Side-chain swaps in an antibody Fv against [ribosomal protein bS18]-alanine N-acetyltransferase

The surface covered by the Fv spanned strands, loops and a helix of [ribosomal protein bS18]-alanine N-acetyltransferase from Pseudomonadota, with hydrophobic patches lying among acidic and basic side chains. Every structure was computed, and every binding outcome was inferred from those models rather than measured.

Target sequence: MRIDDIEQIMVIENSVYPHPWTRGNFLDSLYSRYETAVLRDTTYDVMGYYLVMLAVDEAHLLNITVRRDLHGKGYGRLLLDNMVAMARDKAMSSVLLEVRPSNARALAIYEHYGFSRIGQRKGYYPADGNTREDAIVMRLPI

Starting Fv: VH: DVQLQESGPSLVKPSQTLSLTCSVTGDSIRAGFWSWIRKFPGNRLEYMGYVFFGGRIDYNPSLKSRISITRDTSKNQYYLDLNSVTTEDTATYYCANHNTGYWGQGTLVTVSA VL: DIVLTQSPATLSVTPGNSVSLSCRASQSIENFLHWYQQKSHESPRLLIKAASTLMSGIPSRFSGSGSGTDFTLSINSVETEDFGMYFCQQSEGLVRTFGGGTKLEIK

A model of the two together, with the target as the first chain:
Amino acid sequence: MRIDDIEQIMVIENSVYPHPWTRGNFLDSLYSRYETAVLRDTTYDVMGYYLVMLAVDEAHLLNITVRRDLHGKGYGRLLLDNMVAMARDKAMSSVLLEVRPSNARALAIYEHYGFSRIGQRKGYYPADGNTREDAIVMRLPI
Amino acid sequence: DVQLQESGPSLVKPSQTLSLTCSVTGDSIRAGFWSWIRKFPGNRLEYMGYVFFGGRIDYNPSLKSRISITRDTSKNQYYLDLNSVTTEDTATYYCANHNTGYWGQGTLVTVSA
Amino acid sequence: DIVLTQSPATLSVTPGNSVSLSCRASQSIENFLHWYQQKSHESPRLLIKAASTLMSGIPSRFSGSGSGTDFTLSINSVETEDFGMYFCQQSEGLVRTFGGGTKLEIK
């Protein structure tokens, strides 16, 4: 992922999520040397991406996204497989993520891939009307 | 590369709030996991909590009612507030970068009447 | 919370000899166990992650082994710079916990 990708990434991010990352969040990730990847088609357009923060032996999957029109075609699994291979190469022992309980689709995808729920973080996410939503914490041993 | 330095009072009276600052150089606190850990007399270590990406926070449940961790990204500092302290809160307090496992030098805080 | 029990509390050794330090978990933590060293007047330093992976810049005389509930830190041919406190720390649970430490001291 490069700075030049951020324009296309922001279009995808805003179209996929009710609470999208900001441009600043993506820039902070690049300047902080997170592990990133971009999936591109044959015309070099962005199809999807991930961002991972490494912390000792844990790979924290912060964002994984496939363009809305490409859902259900195996690209999410392709990104997950690439991310797990990168995490193993970096000597990580597990992948962790947080997901909103309200995101039933993502929960199902992660559980089918092999992630298990290991706990909950109270009030982790902002939600509508100045409320908070808990996070489900999931782990994939690798 | 990353350097962390704790600062704040070395003496706090019971029932007051313990407030500490971690000043970070060599990396931005806008990203990563930035934690507080304390070491009691007798060498018992306790993980207190952290702040990370997007200002998200996670606290040790044993401290949840008393602890607050905040940050100021413009100063590249993050903070610990521990309310209603007792003499049992006497410890050396460390800030640490969870990503790298680097810790600050620690600051001793004594809670005494 | 997951309790880590370190033994012995104190270990006296003559430089040049080898030692093993024990950490036992109250439940299985797989390989999510890390070893820290803290010398006098210094901050803790991560030696070993994930039970057995040596951190960059740590001498090869340090090694870690074990999984599940029983873990060992080994130091082959202890040097005078190795004296200090050694802590294990688990990250299997959301609440990270530490062992009580083993003091390695000169005999």

Numbering runs sequentially along each chain. Binder residues are marked heavy-chain or light-chain, and all others belong to the target.

The first design carried heavy-chain p.Phe53Gln in CDR-H2, where the phenylalanine had rested against target Trp21, Asn25 and Tyr34. Predicted affinity was essentially unchanged, and the starting Fv remained the running best. Glutamine hydrogen-bonded to Ser29, Tyr34 and the Asn25 backbone, perhaps offsetting the lost aromatic packing.

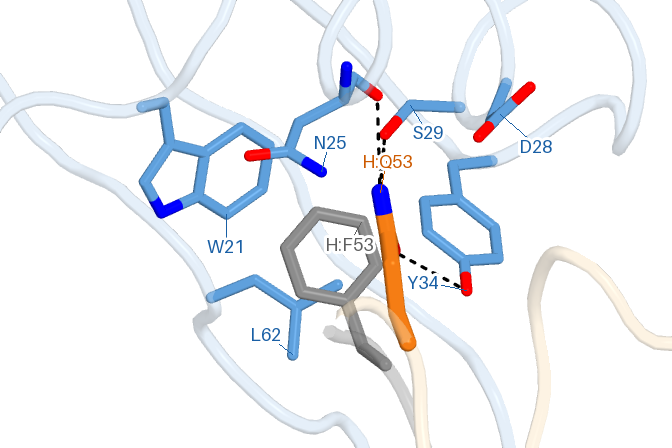
Heavy-chain p.Phe53Gln is shown near Trp21, Asn25 and Tyr34, with the old side chain gray, the new one orange and target residues blue. Each close-up shows one of several predicted models, with close polar atoms joined by dashes; a bond that most other predictions lack is treated as absent in the text.

Light-chain p.Arg96Leu replaced a CDR-L3 arginine that formed a salt bridge with target Glu58. The swap was predicted to weaken binding and was dropped. Leucine found no stable contact, suggesting that a hydrocarbon could not substitute for a positive charge facing this carboxylate.

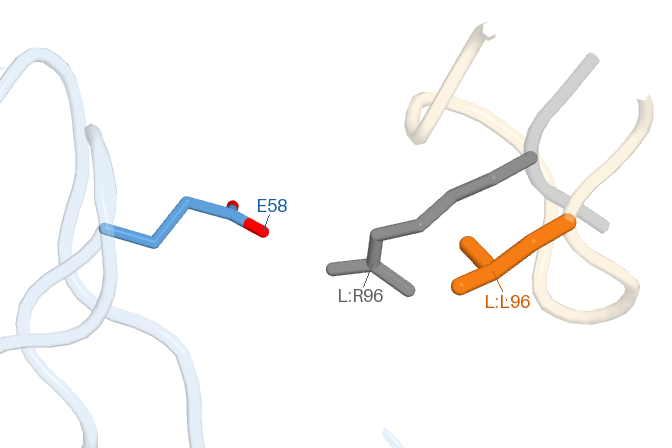
Light-chain p.Arg96Leu is shown beside target Glu58.

Light-chain p.Arg96Gly removed the same partner of Glu58. Predicted affinity fell sharply, and the Fv could not be placed reliably on the target. Both replacements eliminated the charge, and glycine may also have loosened the loop.

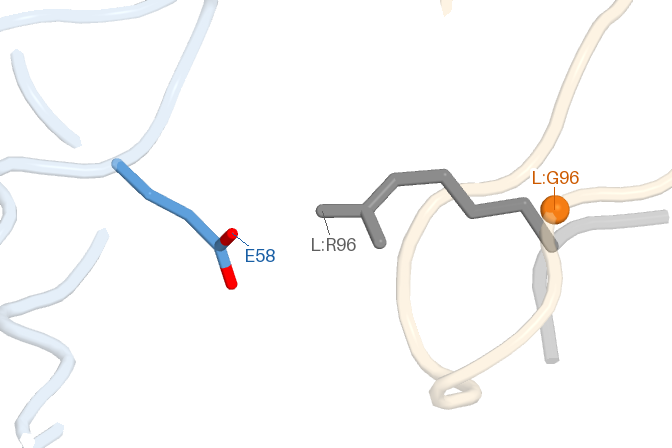
Light-chain p.Arg96Gly is shown beside target Glu58.

The next design combined heavy-chain p.Ile57Thr and p.Gly101Arg with light-chain p.Glu92Ile and p.Leu94Asn. The heavy-chain residues had only grazed Tyr124 and Val56, whereas in CDR-L3 the glutamate had paired with Arg139 and the leucine had covered Ile118, Gly119 and Val137. This design was predicted to bind far more weakly than the running best. No dependable complex emerged, so the loss of a salt bridge and hydrophobic cover was only a plausible cause.

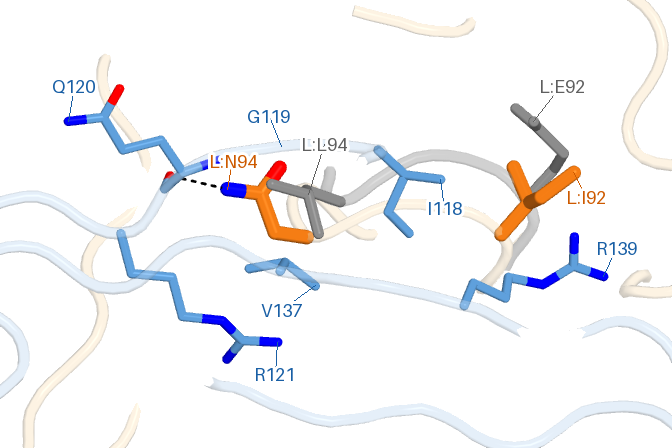
Light-chain p.Leu94Asn and p.Glu92Ile are shown with target Ile118, Val137 and Arg139.

Heavy-chain p.Ala31Thr enlarged a CDR-H1 residue lying against target Tyr34. Predicted affinity held level, and the swap was not retained. Threonine additionally reached Asp28 and Ser32, but this wider contact apparently added little alone.

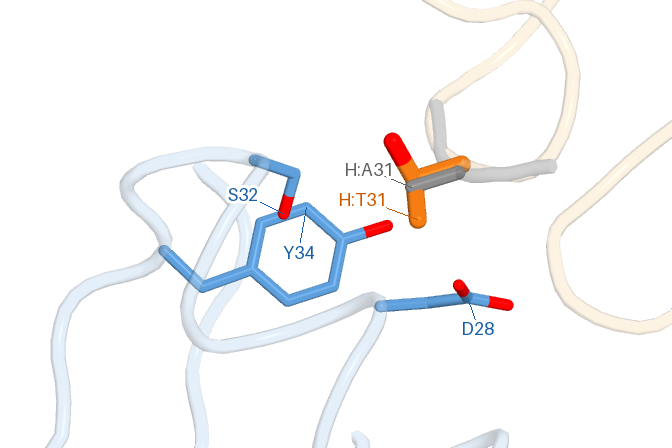
Heavy-chain p.Ala31Thr is shown with target Asp28, Ser32 and Tyr34.

Heavy-chain p.Ile57Thr was then joined by light-chain p.Asn31Arg, p.Phe32Tyr and p.Gly93Ala. The CDR-L1 phenylalanine had lain against Ser93, Ser94 and Arg139, while the others had brushed Tyr124, Ser93 and Arg139, respectively. Predicted binding stayed about the same, leaving the running best in place. Tyrosine kept the Ser94 and Arg139 contacts and the other new residues contributed little or no contact, consistent with a conservative exchange amid peripheral ones.

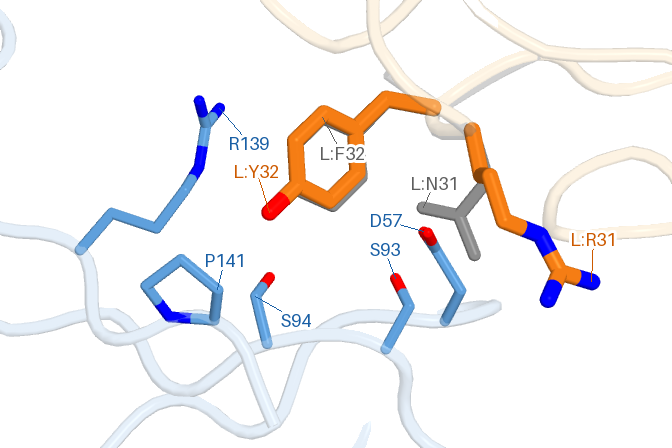
Light-chain p.Phe32Tyr and p.Asn31Arg are shown near target Ser93, Ser94 and Arg139.

Another design united heavy-chain p.Ala31Thr and p.Phe53Gln, both at residues touching Tyr34, with light-chain p.Phe32Tyr, at the ring beside Ser93, Ser94 and Arg139. The combination was predicted to boost binding and became the running best. Threonine met Asp28, Ser32 and Tyr34, glutamine hydrogen-bonded to Tyr34, and tyrosine lay against Ser94 and Arg139. Each swap had appeared in a neutral design, so small benefits may have accumulated, although none could be credited separately.

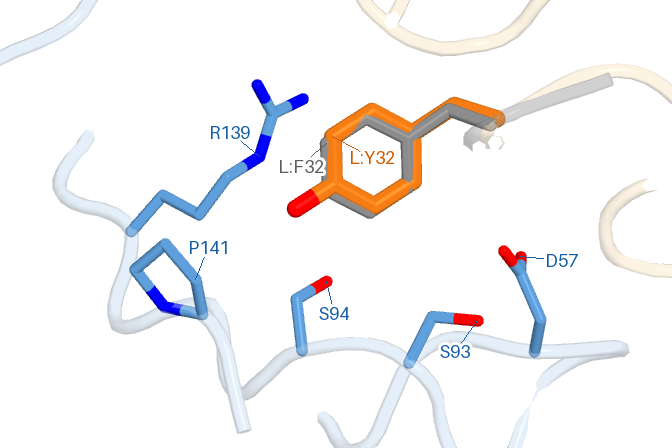
Light-chain p.Phe32Tyr is shown with target Ser93, Ser94 and Arg139.

On that background, heavy-chain p.Phe33Leu replaced a CDR-H1 ring that contacted target Met53, Ala55 and His60. Predicted affinity rose, and the swap was carried forward. Leucine retained only the Met53 contact, so the contacts did not explain the gain. A smaller hydrophobic side chain may have fitted against these strands with less strain.

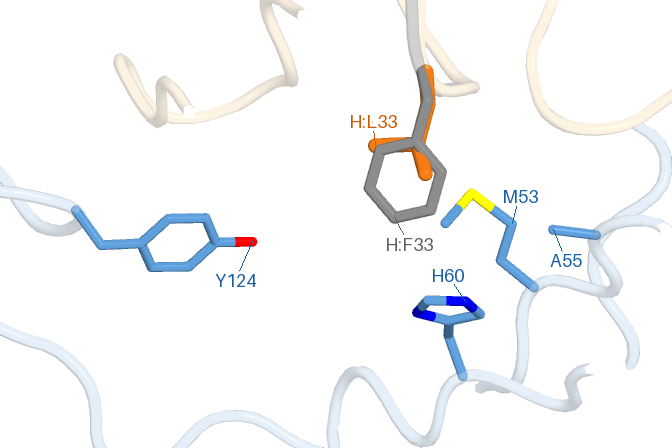
Heavy-chain p.Phe33Leu is shown with target Met53, Ala55 and His60.

Heavy-chain p.Gly54Met, p.Ile57Leu and p.His98Ser came together with light-chain p.Gly93Ser. The old heavy-chain residues had made only glancing contacts, near Pro126, Tyr124 and Val56 respectively, and the light-chain glycine had no consistent partner. The design was predicted to bind more tightly, and all four swaps entered the running best. Methionine settled against Trp21 and Asn25, the other new residues stayed marginal, and heavy-chain Tyr50 gained a hydrogen bond to Tyr124. Flexible hydrophobic cover for the tryptophan was a plausible contributor, though it was not tested alone.

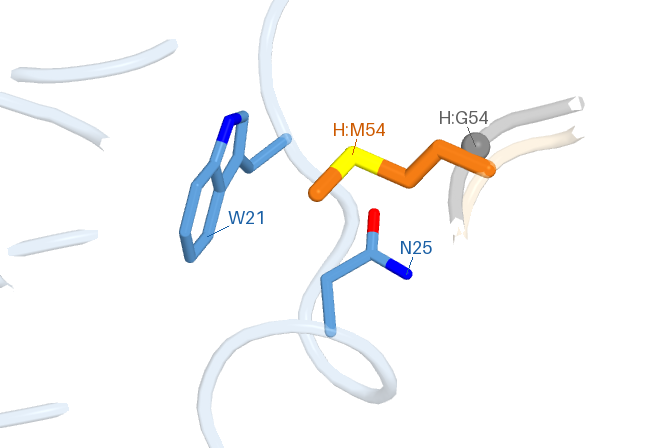
Heavy-chain p.Gly54Met is shown with target Trp21 and Asn25.

The following design carried heavy-chain p.Arg30Glu, p.Thr31Tyr and p.Gly101Tyr with light-chain p.Leu94Tyr. Arginine had formed a salt bridge with Asp28, threonine had touched Asp28, Ser32 and Tyr34, glycine had skimmed Val56, and leucine had covered Gly119 and Val137. The set was predicted to diminish binding greatly. The tyrosines found contacts at Asp28, Val56 and Gln120, but the salt bridge vanished, as did the backbone hydrogen bond between heavy-chain Asn99 and target Val56. Charge repulsion at Asp28 and crowding by the rings may both have contributed.

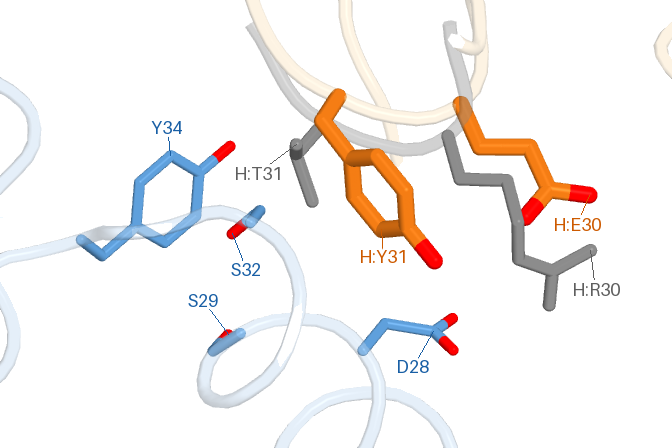
Heavy-chain p.Thr31Tyr and p.Arg30Glu are shown near target Asp28, Ser32 and Tyr34.

Heavy-chain p.Thr31Val, p.Met54Gly, p.Arg56Leu and p.Ser98Gly altered the threonine beside Tyr34, the methionine on Trp21 and Asn25, an arginine along Tyr124 and Tyr125, and a serine close to Ala55 and Val56. Predicted affinity fell below that of the running best. Valine preserved the threonine's contacts, but the methionine's were lost and leucine reached only Tyr124. Reduced coverage of the target's aromatic residues by CDR-H2 was a likely factor.

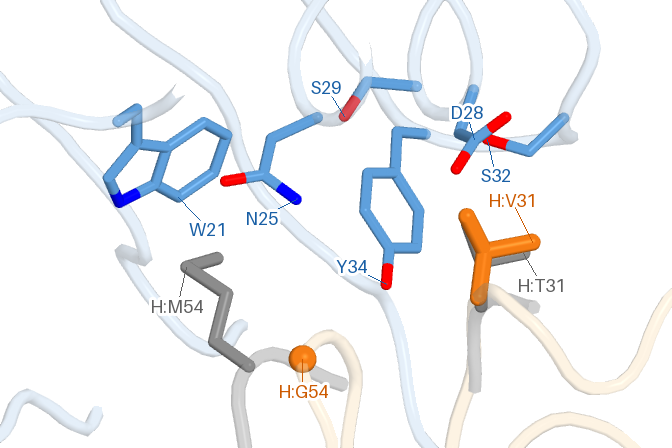
Heavy-chain p.Thr31Val and p.Met54Gly are shown with target Trp21, Asn25 and Tyr34.

Heavy-chain p.Leu57Pro and p.Asn99Thr were combined with light-chain p.Ser91Lys. Leucine had scarcely met Tyr124, the CDR-H3 asparagine had touched Met53 and hydrogen-bonded to the Leu54 and Val56 backbones, and the serine backbone had bonded to Arg139. These swaps were predicted to weaken binding and were set aside. Lysine gained salt bridges to Asp57 and Glu58, but threonine lacked the Leu54 bond, and CDR-H2 lost hydrogen bonds to Tyr124 and Arg132. The added charge pairs apparently did not compensate.

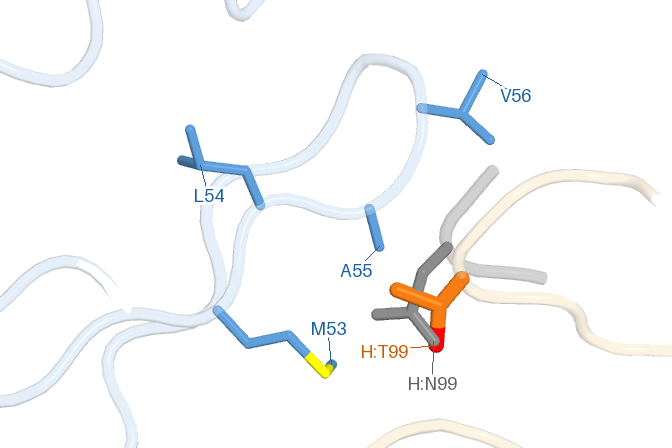
Heavy-chain p.Asn99Thr is shown with target Met53, Leu54, Ala55 and Val56.

Light-chain p.Asn31Gln lengthened a CDR-L1 amide that lightly touched target Ser93. Predicted affinity showed no clear change, and the running best stood. Glutamine made the same faint contact, as might be expected at the rim of the interface.

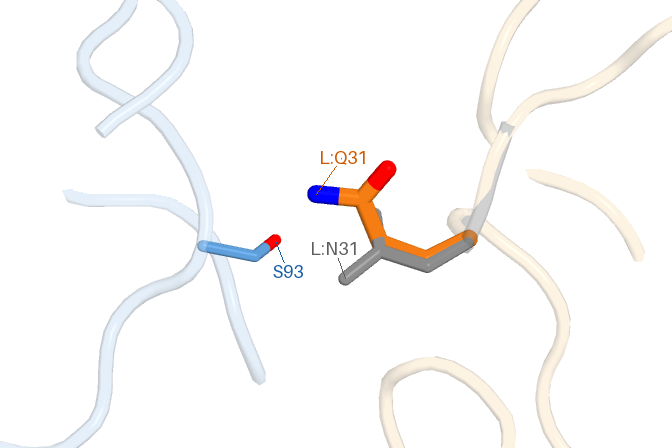
Light-chain p.Asn31Gln is shown beside target Ser93.

Heavy-chain p.Asp27Glu and p.Tyr50Ile accompanied light-chain p.Tyr32Trp and p.Leu94Asp. The heavy-chain residues had supplied a salt bridge to Arg33 and a hydrogen bond to Tyr124, while the light-chain pair had covered Ser94, Arg139, Gly119 and Val137. Predicted affinity fell steeply, and the model gave no trustworthy arrangement of the complex. A carboxylate beside hydrophobic Val137 could have been costly, but the cause remained unresolved.

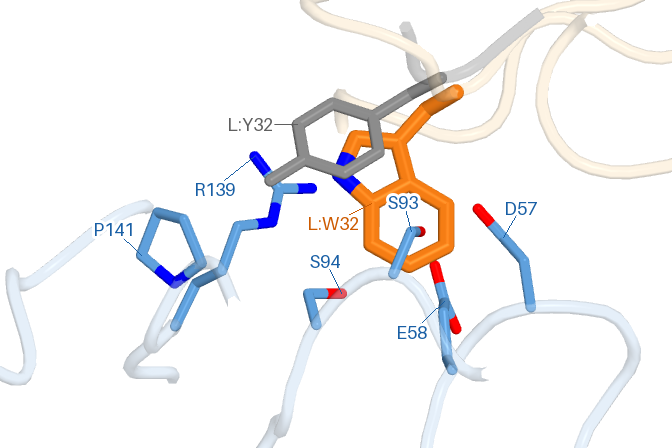
Light-chain p.Tyr32Trp is overlaid on the earlier design's pose near target Ser94 and Arg139.

Heavy-chain p.Thr31Pro and p.Gln53Phe were tried with light-chain p.Asn31Arg. Threonine had contacted Asp28, Ser32 and Tyr34, glutamine had hydrogen-bonded to Tyr34, and asparagine had grazed Ser93. The design was predicted to bind more weakly than the running best. Phenylalanine nestled among Trp21, Asn25, Tyr34 and Leu62, and arginine leaned on Ser93, but proline missed Asp28. The glutamine's hydrogen bond and polar links to Arg33, Tyr124 and Arg132 disappeared, which probably outweighed the extra packing.

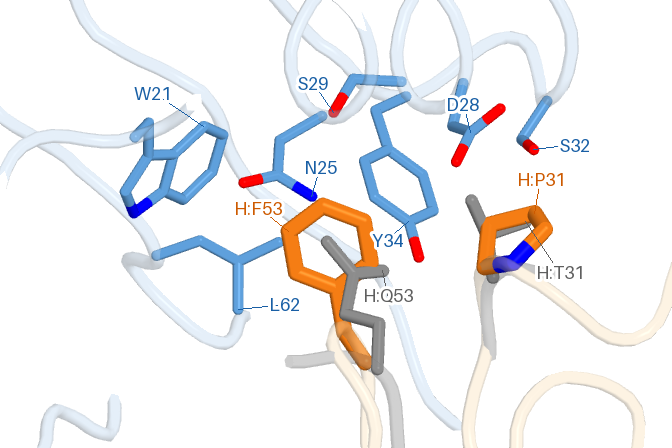
Heavy-chain p.Gln53Phe and p.Thr31Pro are shown with target Trp21, Asp28, Tyr34 and Leu62.

Heavy-chain p.Arg30Gln, p.Gly32Arg and p.Gly101Asn were combined with light-chain p.Tyr32Ile. In that order, the old residues had paired with Asp28, made a backbone hydrogen bond to Tyr34, brushed Val56, and rested on Ser94 and Arg139. The swaps were predicted to diminish binding substantially. The new arginine bonded to the Ser32 backbone and light-chain Glu30 gained a salt bridge to Arg139, but isoleucine touched only Arg139. Losing the salt bridges to Asp28 and Arg33 and the hydrogen bonds to Tyr124 and Arg132 may have cost more than was gained.

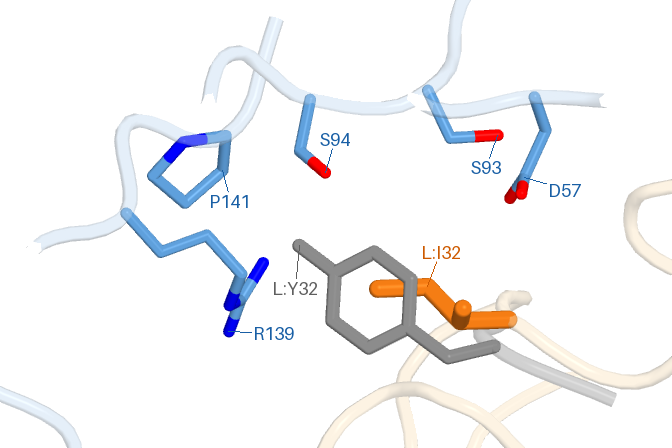
Light-chain p.Tyr32Ile is shown with target Ser94 and Arg139.

The best design overall was the ninth, which carried heavy-chain p.Ala31Thr, p.Phe33Leu, p.Phe53Gln, p.Gly54Met, p.Ile57Leu and p.His98Ser with light-chain p.Phe32Tyr and p.Gly93Ser. It was predicted to bind far more tightly than the starting Fv, and its interface was modelled with confidence.

Final Fv: VH: DVQLQESGPSLVKPSQTLSLTCSVTGDSIRTGLWSWIRKFPGNRLEYMGYVFQMGRLDYNPSLKSRISITRDTSKNQYYLDLNSVTTEDTATYYCANSNTGYWGQGTLVTVSA VL: DIVLTQSPATLSVTPGNSVSLSCRASQSIENYLHWYQQKSHESPRLLIKAASTLMSGIPSRFSGSGSGTDFTLSINSVETEDFGMYFCQQSESLVRTFGGGTKLEIK

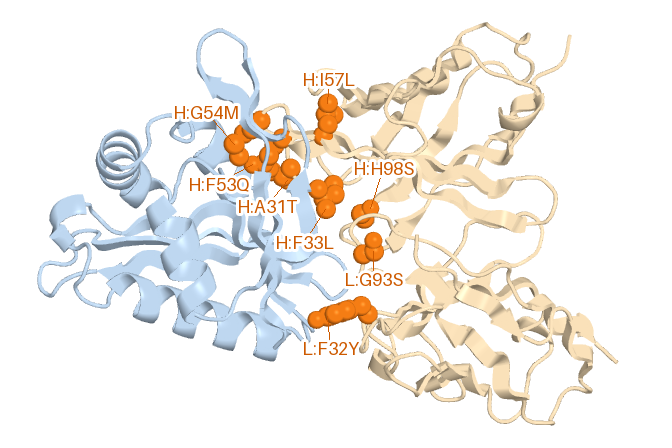
The whole final complex is shown with the target pale blue, the binder pale orange and the side chains that differ from the start as orange spheres.

Taken together, the predictions favored a binder that matched the target's charges, most clearly with light-chain Arg96 opposite Glu58. The best design also paired heavy-chain Asp27, Arg30 and Asp58 with target Arg33, Asp28 and Arg121, and light-chain Glu92 with target Arg139. Against Met53, a single swap showed a predicted preference for leucine over phenylalanine at heavy-chain position 33.

The other preferences rested on combined swaps and were less certain. They pointed to polar heavy-chain Thr31 and Gln53 around target Tyr34, long heavy-chain Met54 and Arg56 side chains across the target's aromatic rings, and the heavy-chain Asn99 amide at the Leu54 backbone. Tyrosine or phenylalanine suited light-chain position 32, and leucine suited light-chain position 94. The predictions disfavored designs that removed established salt bridges, put polar residues against Val137, or gave up the CDR-H2 hydrogen bonds to Tyr124 and Arg132, even when new contacts formed elsewhere.